Tuning a nanobody against primosomal replication protein N

The target is primosomal replication protein N from Pelistega, or possibly one domain of it: MNQLNLRARVIEVKPLRFTPAGIPVQELLLEHCGESLEAGYTRKVEFTVLAVAIGEIAQQVQQVALGTEITIQGFLSSSRKNSSKLVLHIQSAQFARQVPSKVLV

The starting nanobody, numbered sequentially along its chain, is: EVQLVESGGGQVETGGSLRLSCQASGSTSSIRLMAWFRQRPGKEREFVATIWILTGTLTYGSSVKGRFTISRDNAKSTVYLQMNSLKPEDTAVYYCYAFMPKSVSWGQGTQVTVSS

Predicted starting complex, target first:
Amino acid sequence: MNQLNLRARVIEVKPLRFTPAGIPVQELLLEHCGESLEAGYTRKVEFTVLAVAIGEIAQQVQQVALGTEITIQGFLSSSRKNSSKLVLHIQSAQFARQVPSKVLV
Amino acid sequence: EVQLVESGGGQVETGGSLRLSCQASGSTSSIRLMAWFRQRPGKEREFVATIWILTGTLTYGSSVKGRFTISRDNAKSTVYLQMNSLKPEDTAVYYCYAFMPKSVSWGQGTQVTVSS
């Protein structure tokens, strides 16, 4: 099982690119700031992570505004073979606290 | 099951303009993105401009931004590329492209030649 649910803020939207097979790829840099319960105590958790949307899902995150809060369902994979650097692969996304129908649909 | 037919290529002098057209046919309701790619002599195929069908969002390659404009006629399943301020380095075969959930389609290509 490799499934992740993350609420984060978009801090960078990289230019749209295409794989050699012609598949659209949208990369984002995300910032998470939250709290988690660990060993009975609440701790602050902050990090940045590179996220990628490949194929049709790229449309949903294409040109999303910087600072937008987003809730992501996806999985983690390495950035390259034998790398400890991880990339979040977006499978679905919802825009938190944004109610304009154009953004969420 | 989507077929793409390009038209509008040809020769033009430096600084000139051309307008390419791409007519899509077949299962066109499945198309999510349409785009123009080009292949310059001795180079790999590169994207030029894209349009996402649902949102109308446009993207341009850095070498053509400000000079080229992609547009679409939704009623006719037709995509256009307006190419202004053409340069010799824009000489290439231009391909229409469609992305669907489980497939891609390429047109046959149309030659654009920009003379000095």

All structures and binding outcomes here come from computer models, and none is a measurement.

Q: The first mutant has valine in place of Ile53 in CDR2 and isoleucine in place of Pro101 in CDR3. The old residues only graze the target, at Gln59 and Glu56 respectively. How does it compare with the starting design?

A: Predicted affinity falls, and the model cannot place the mutant reliably. Such faint contacts do not explain the loss, though removing proline's rigid ring may alter CDR3. The starting design stays.

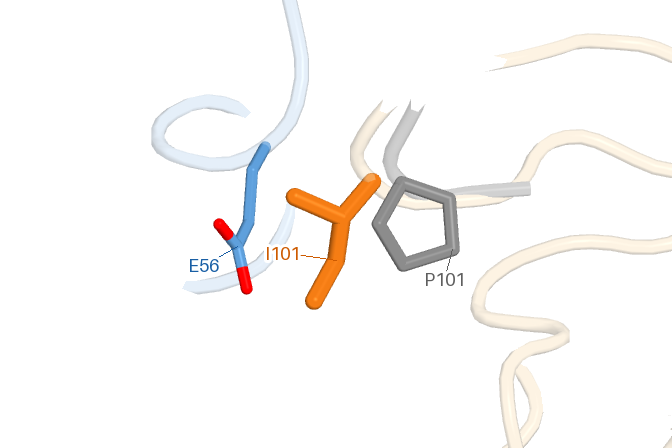
Isoleucine in place of Pro101 near target Glu56, with the old side chain gray, the new one orange and target residues blue. In every panel, a dashed line is a polar contact in that particular model; the text counts only contacts that most of the models share.

Q: Now try aspartate in place of Thr50, tyrosine in place of Phe99 and asparagine in place of Pro101. Thr50 in CDR2 rests against target Phe18, Phe99 in CDR3 covers target Ile23, Pro24, Gly55 and Glu56, and Pro101 brushes that glutamate. What happens?

A: The modelled interaction gets much weaker, with no dependable binding arrangement. A charge beside target Phe18 and a hydroxyl on a largely nonpolar patch could both be costly to bury. None of the three is kept.

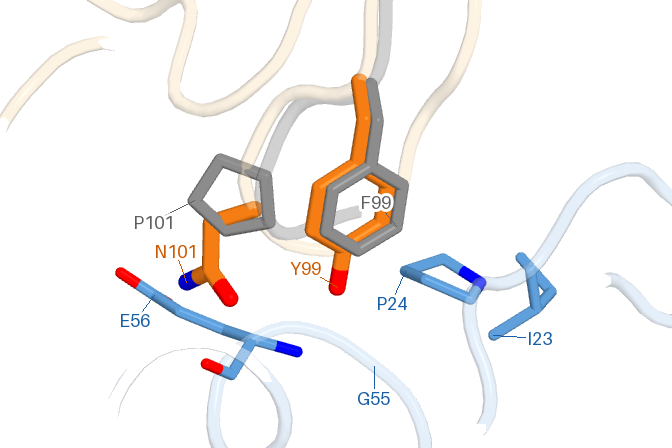
Tyrosine in place of Phe99 and asparagine in place of Pro101, laid onto the earlier pose by target Ile23, Pro24, Gly55 and Glu56.

Q: Arg32 in CDR1 forms a salt bridge with target Glu56. In CDR2, Thr55 skims target Gln59, and the backbone of Leu58 hydrogen-bonds to target Gln63. What follows from lysine in place of Arg32, asparagine in place of Thr55 and isoleucine in place of Leu58?

A: Predicted affinity rises, making this the best design so far. Lys32 keeps the salt bridge, Asn55 lies against target Gln59 and hydrogen-bonds to target Gln63, and Ile58 makes no lasting contact. An amide plausibly suits these glutamines, but the three replacements share the credit.

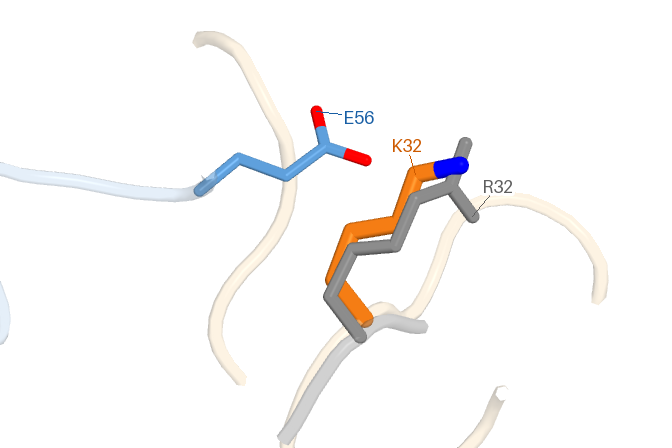
Lysine in place of Arg32 beside target Glu56.

Q: Ile53 still only grazes target Gln59, while Phe99 covers the target's Ile23, Pro24, Gly55 and Glu56. How does lysine in place of Ile53 fare together with leucine in place of Phe99?

A: The pair is strongly disfavored by the calculation, which finds no trustworthy pose. Leucine is nonpolar but may lack the flat face this patch needs, and the new charge could also contribute. Both are dropped.

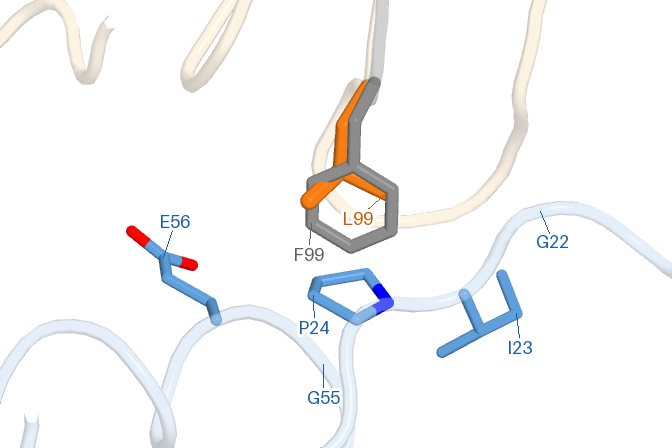
Leucine in place of Phe99 near target Gly22, Ile23, Pro24, Gly55 and Glu56.

Q: Leu33 in CDR1 touches target Phe18 in the starting design, but has no stable contact in the best design so far. What does methionine in place of Leu33 do?

A: The modelled interaction gets much stronger. Met33 reaches target Phe18 and Pro24, while the binder's Tyr97 gains contact with that phenylalanine and its Val104 with target Gly22. The longer, unbranched side chain probably fills a nonpolar gap that leucine cannot. This becomes the best design so far.

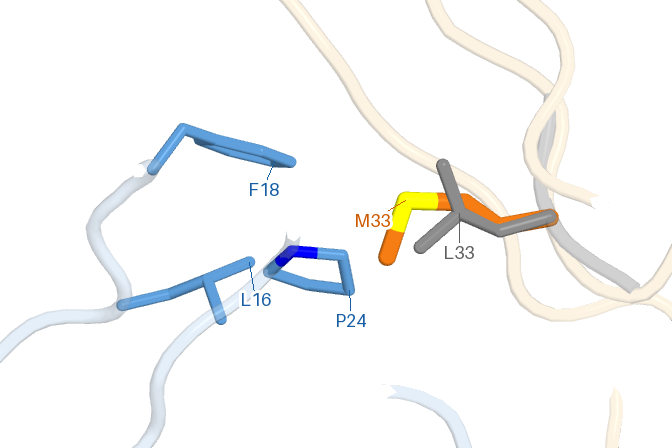
Methionine in place of Leu33 near target Leu16, Phe18 and Pro24.

Q: Tyr97 in CDR3 lies against target Phe18 and Gly22 and hydrogen-bonds to the glycine's backbone. What is the effect of alanine in place of Tyr97?

A: Predicted affinity falls sharply, and the binder's placement becomes uncertain. A methyl group offers neither the ring's surface nor its hydroxyl, so an anchor is probably lost. Tyr97 stays.

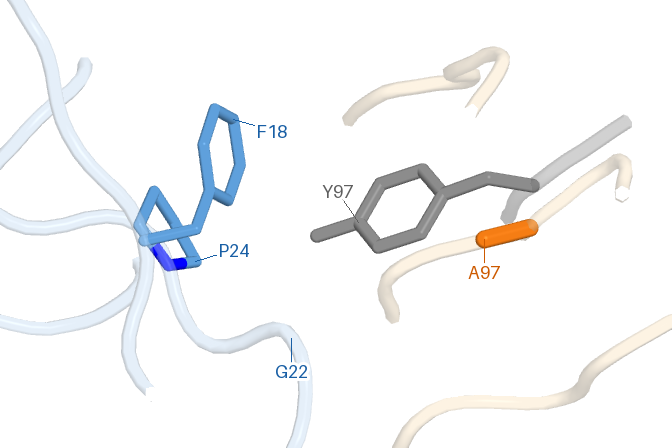
Alanine in place of Tyr97 near target Phe18, Gly22 and Pro24.

Q: In CDR2, Trp52 spans target Pro24, Glu56, Ala58 and Gln59 and hydrogen-bonds to target Gln62. Asn55 meets target Gln59, and Thr57 brushes target Gln62 and Gln63. What comes of tyrosine in place of Trp52, tyrosine in place of Asn55 and histidine in place of Thr57?

A: The mutant is far inferior by the score and has no reliable pose, so it is set aside. A single ring may not span what tryptophan does, although the other replacements cannot be cleared.

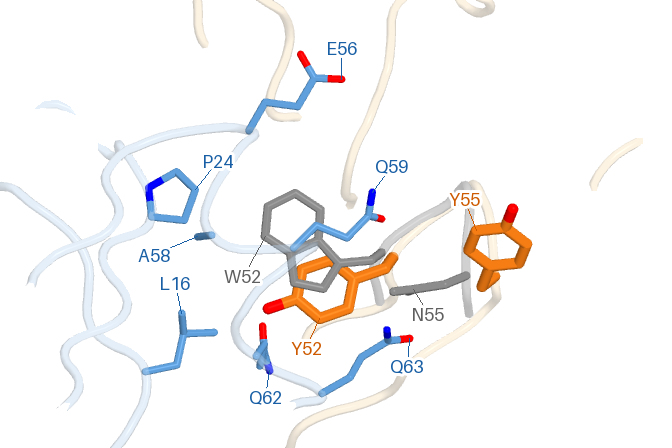
Tyrosines in place of Trp52 and Asn55, laid onto the earlier pose near target Pro24, Glu56, Ala58, Gln59, Gln62 and Gln63.

Q: Consider aspartate in place of Tyr97, arginine in place of Phe99 and leucine in place of Pro101. The two rings together cover target Phe18, Gly22 to Pro24, and Gly55, while Pro101 now has no persistent contact. How does this CDR3 perform?

A: The calculation heavily disfavors it and yields no convincing complex. Charged groups are likely poor substitutes for aromatic rings on a surface with so little to pair with them. Nothing carries forward.

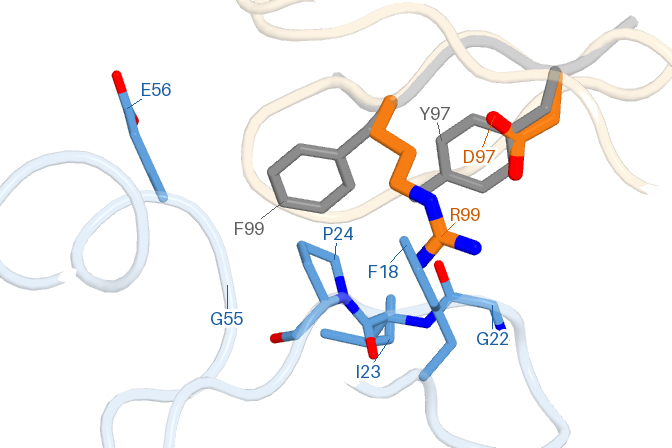
Aspartate in place of Tyr97 and arginine in place of Phe99, laid onto the earlier pose near target Phe18, Gly22, Ile23, Pro24, Gly55 and Glu56.

Q: Thr50 sits against target Phe18. What about valine in place of Thr50, which exchanges a hydroxyl for a methyl group?

A: Predicted affinity falls steeply, and Thr50 is retained. Val50 touches both Leu16 and Phe18 of the target, but the binder's Trp52, Phe99 and Val104 lose target Glu56, Ile23 and Gly22 respectively. The local contacts do not explain this; threonine may help position the surrounding residues.

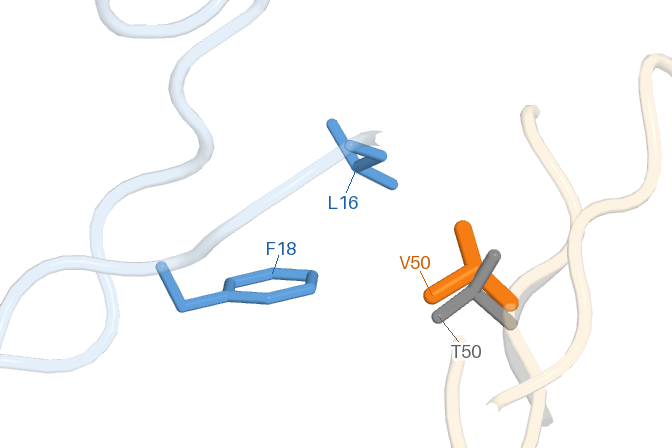
Valine in place of Thr50 beside target Leu16 and Phe18.

Q: Trp52 reaches from target Pro24 to the helix bearing Glu56 through Gln62, and Asn55 leans on target Gln59. What results from histidine in place of Trp52 with arginine in place of Asn55?

A: The modelled interaction gets far weaker. His52 holds only target Gln59, through contact and a hydrogen bond, and Arg55 hydrogen-bonds to the backbone of target Gln60. The binder's Lys32 shifts to target Gln59, giving up its salt bridge, and its Phe99 leaves target Ile23. The new bonds apparently cannot repay these losses, and the pair is discarded.

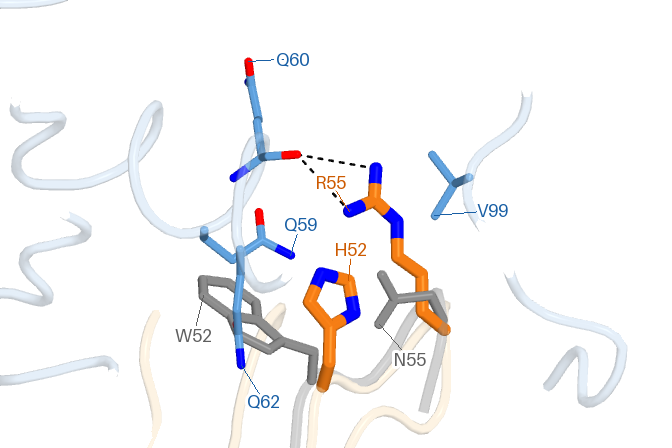
Histidine in place of Trp52 and arginine in place of Asn55, with the old binder laid onto the new pose near target Gln59, Gln60, Gln62 and Val99.

Q: Thr57 makes only glancing contact with target Gln62 and Gln63, and Pro101 has no consistent partner. What happens with phenylalanine in place of Thr57 and glycine in place of Pro101?

A: This mutant is superior by the score and becomes the best design so far. Phe57 settles against both glutamines, whose flat amides can suit an aromatic face, while Gly101 has no regular contact. The ring is the visible gain, but a more flexible CDR3 may also matter.

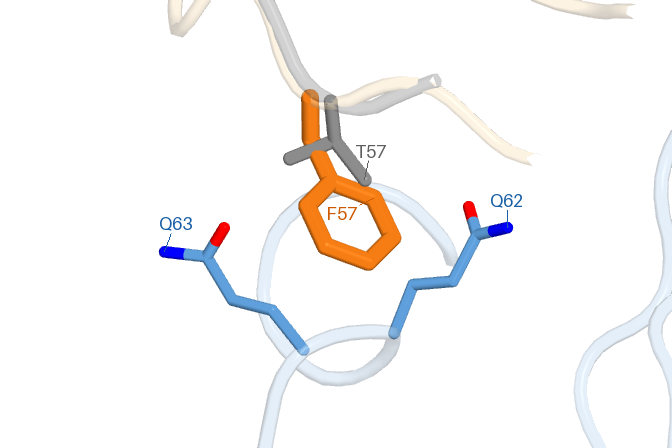
Phenylalanine in place of Thr57 beside target Gln62 and Gln63.

Q: Lys32 pairs with target Glu56, Phe57 lies on target Gln62 and Gln63, and Val104 in CDR3 touches target Gly22. What do leucine in place of Lys32, leucine in place of Phe57 and asparagine in place of Val104 bring?

A: Predicted affinity falls, so none is adopted. Both leucines keep their predecessors' partners, but the salt bridge is gone, and Asn104 hydrogen-bonds to the backbone of target Ala21. The binder's Phe47, Trp52 and Tyr97 lose target Leu16, Glu56 and Phe18 respectively. The missing charge pair is one plausible cause.

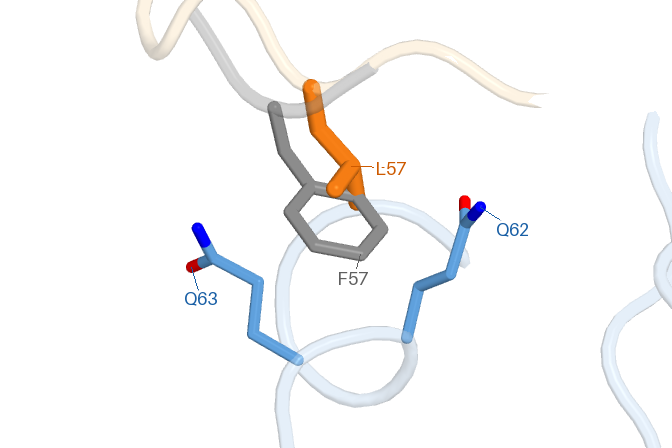
Leucine in place of Phe57 beside target Gln62 and Gln63.

Q: Thr50 now touches target Leu16 and Phe18, Leu54 skims target Gln59, and Phe57 covers target Gln62 and Gln63. How does CDR2 respond to tyrosine in place of Thr50, valine in place of Leu54 and valine in place of Phe57?

A: The mutant is far inferior by the score and is dropped. Tyr50 keeps both partners and adds a hydrogen bond to target Gln62, Val54 remains marginal, and Val57 reaches only target Gln63. The binder's Phe47 and Thr59 lose target Leu16, and its Trp52 loses target Glu56, suggesting that the bulky tyrosine crowds its neighbors.

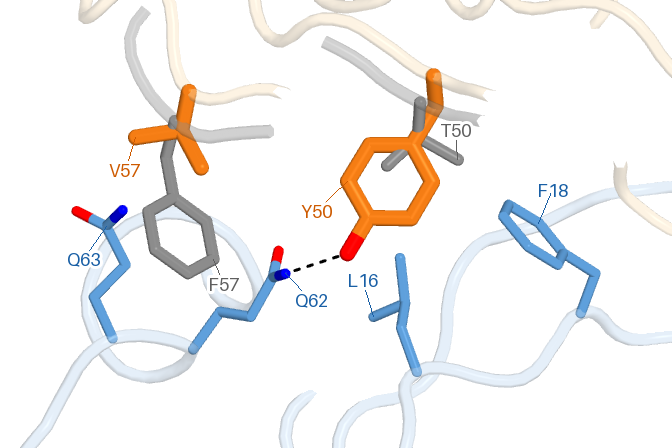
Tyrosine in place of Thr50 and valine in place of Phe57 near target Leu16, Phe18, Gln62 and Gln63.

Q: Take threonine in place of Trp52, tyrosine in place of Asn55 and leucine in place of Phe99. Trp52 bridges target Pro24 and the nearby helix, Asn55 meets target Gln59, and Phe99 covers target Ile23, Pro24 and Gly55. What is the outcome?

A: The modelled interaction gets much weaker. Thr52 merely brushes target Gln59 and Gln62, Tyr55 finds no stable partner, and Leu99 retains only target Pro24. The binder's Ile58 backbone and Thr59 gain hydrogen bonds to target Gln63, but other contacts slip. Shrinking both aromatics probably hollows out the interface, and all three replacements are left behind.

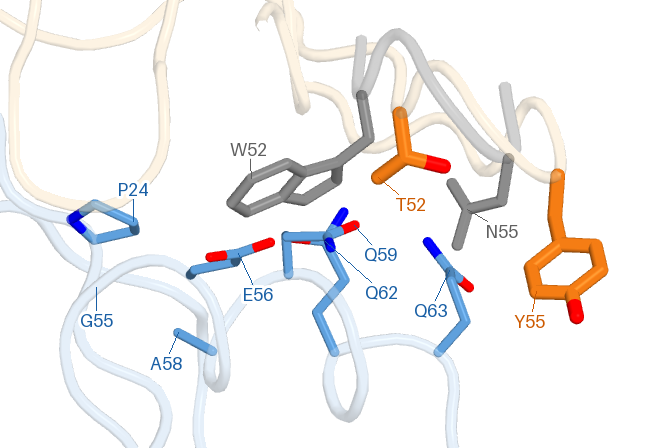
Threonine in place of Trp52 and tyrosine in place of Asn55 near target Pro24, Gly55, Glu56, Ala58, Gln59, Gln62 and Gln63.

Q: Thr50 and Thr59 both touch target Leu16, and Thr50 also meets target Phe18. Thr59 hydrogen-bonds to target Gln62, as Tyr97 does to the backbone of target Gly22. What follows from serine in place of Thr50, valine in place of Thr59 and phenylalanine in place of Tyr97?

A: The calculation disfavors this set, and it is not kept. Val59 and Phe97 preserve the nonpolar contacts but lose both hydrogen bonds, while Ser50 only grazes target Leu16. The binder's Trp52 shifts from target Glu56 toward Gln62. The two lost hydroxyls and the smaller residue at 50 may each contribute.

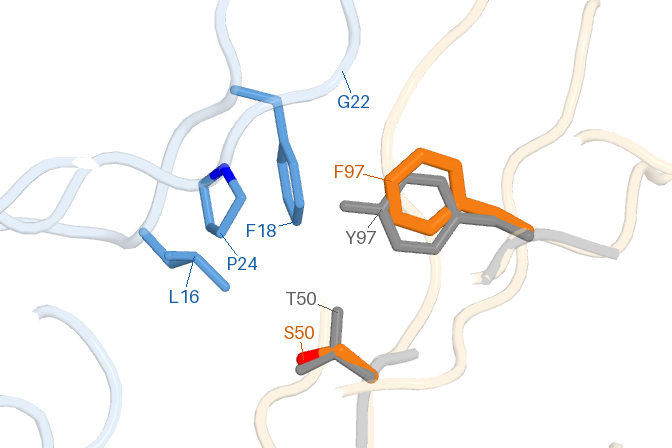
Phenylalanine in place of Tyr97 and serine in place of Thr50 near target Leu16, Phe18, Gly22 and Pro24.

Q: Lys32 lies along target Glu56 and forms a salt bridge with it. What does tryptophan in place of Lys32 do?

A: Predicted affinity falls, and lysine stays. Trp32 still touches the glutamate but cannot pair with its charge. As with leucine here, contact alone seems not to make up for the salt bridge.

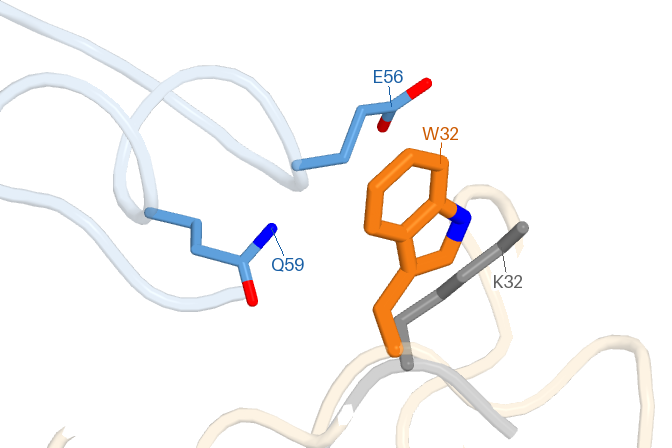
Tryptophan in place of Lys32 near target Glu56 and Gln59.

Q: Phe99 rests on target Ile23, Pro24 and Gly55. How does asparagine in place of Phe99 fare?

A: It is inferior by the score and is not adopted. Asn99 only skims target Gly22, Ile23 and Pro24, while the binder's Tyr97 loses target Phe18 and its Val104 loses target Gly22. The phenyl ring probably both covers this patch and steadies the rest of CDR3.

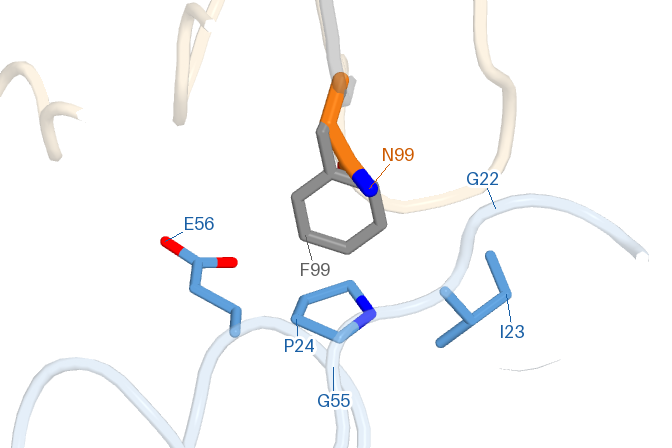
Asparagine in place of Phe99 near target Gly22, Ile23, Pro24, Gly55 and Glu56.

The best design overall carries Lys32, Met33, Asn55, Phe57, Ile58 and Gly101. It is far superior to the start by the score, and its interface is predicted with confidence. Its sequence is: EVQLVESGGGQVETGGSLRLSCQASGSTSSIKMMAWFRQRPGKEREFVATIWILNGFITYGSSVKGRFTISRDNAKSTVYLQMNSLKPEDTAVYYCYAFMGKSVSWGQGTQVTVSS

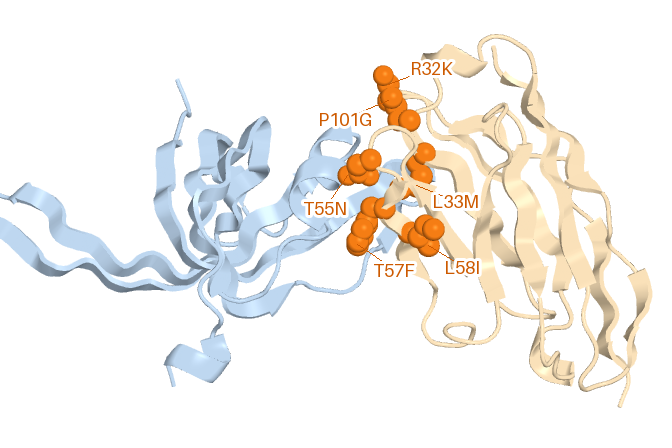
The final complex, with the target pale blue, the binder pale orange and the side chains that differ from the start as orange spheres.

The predictions favor a binder that covers the target's nonpolar Leu16, Phe18 and Pro24 closely. Methionine at binder position 33 gives the clearest single gain, alongside framework Phe37 and Phe47 and a compact threonine at 50. Three binder aromatics appear central: Trp52 between target Pro24 and the helix, Tyr97 at target Phe18 and the Gly22 backbone, and Phe99 over target Ile23, Pro24 and Gly55. On the polar side, the models favor a positive charge at binder position 32 for target Glu56. They also support Asn55, Phe57 and Thr59 for the target's glutamines, although these are only tested in combinations.

The calculations argue against shrinking the central aromatics, putting charges on the nonpolar patch, removing the salt bridge, or exchanging Thr50 even for the similarly shaped valine. Added hydrogen bonds do not rescue predicted affinity when the surrounding close contacts are lost.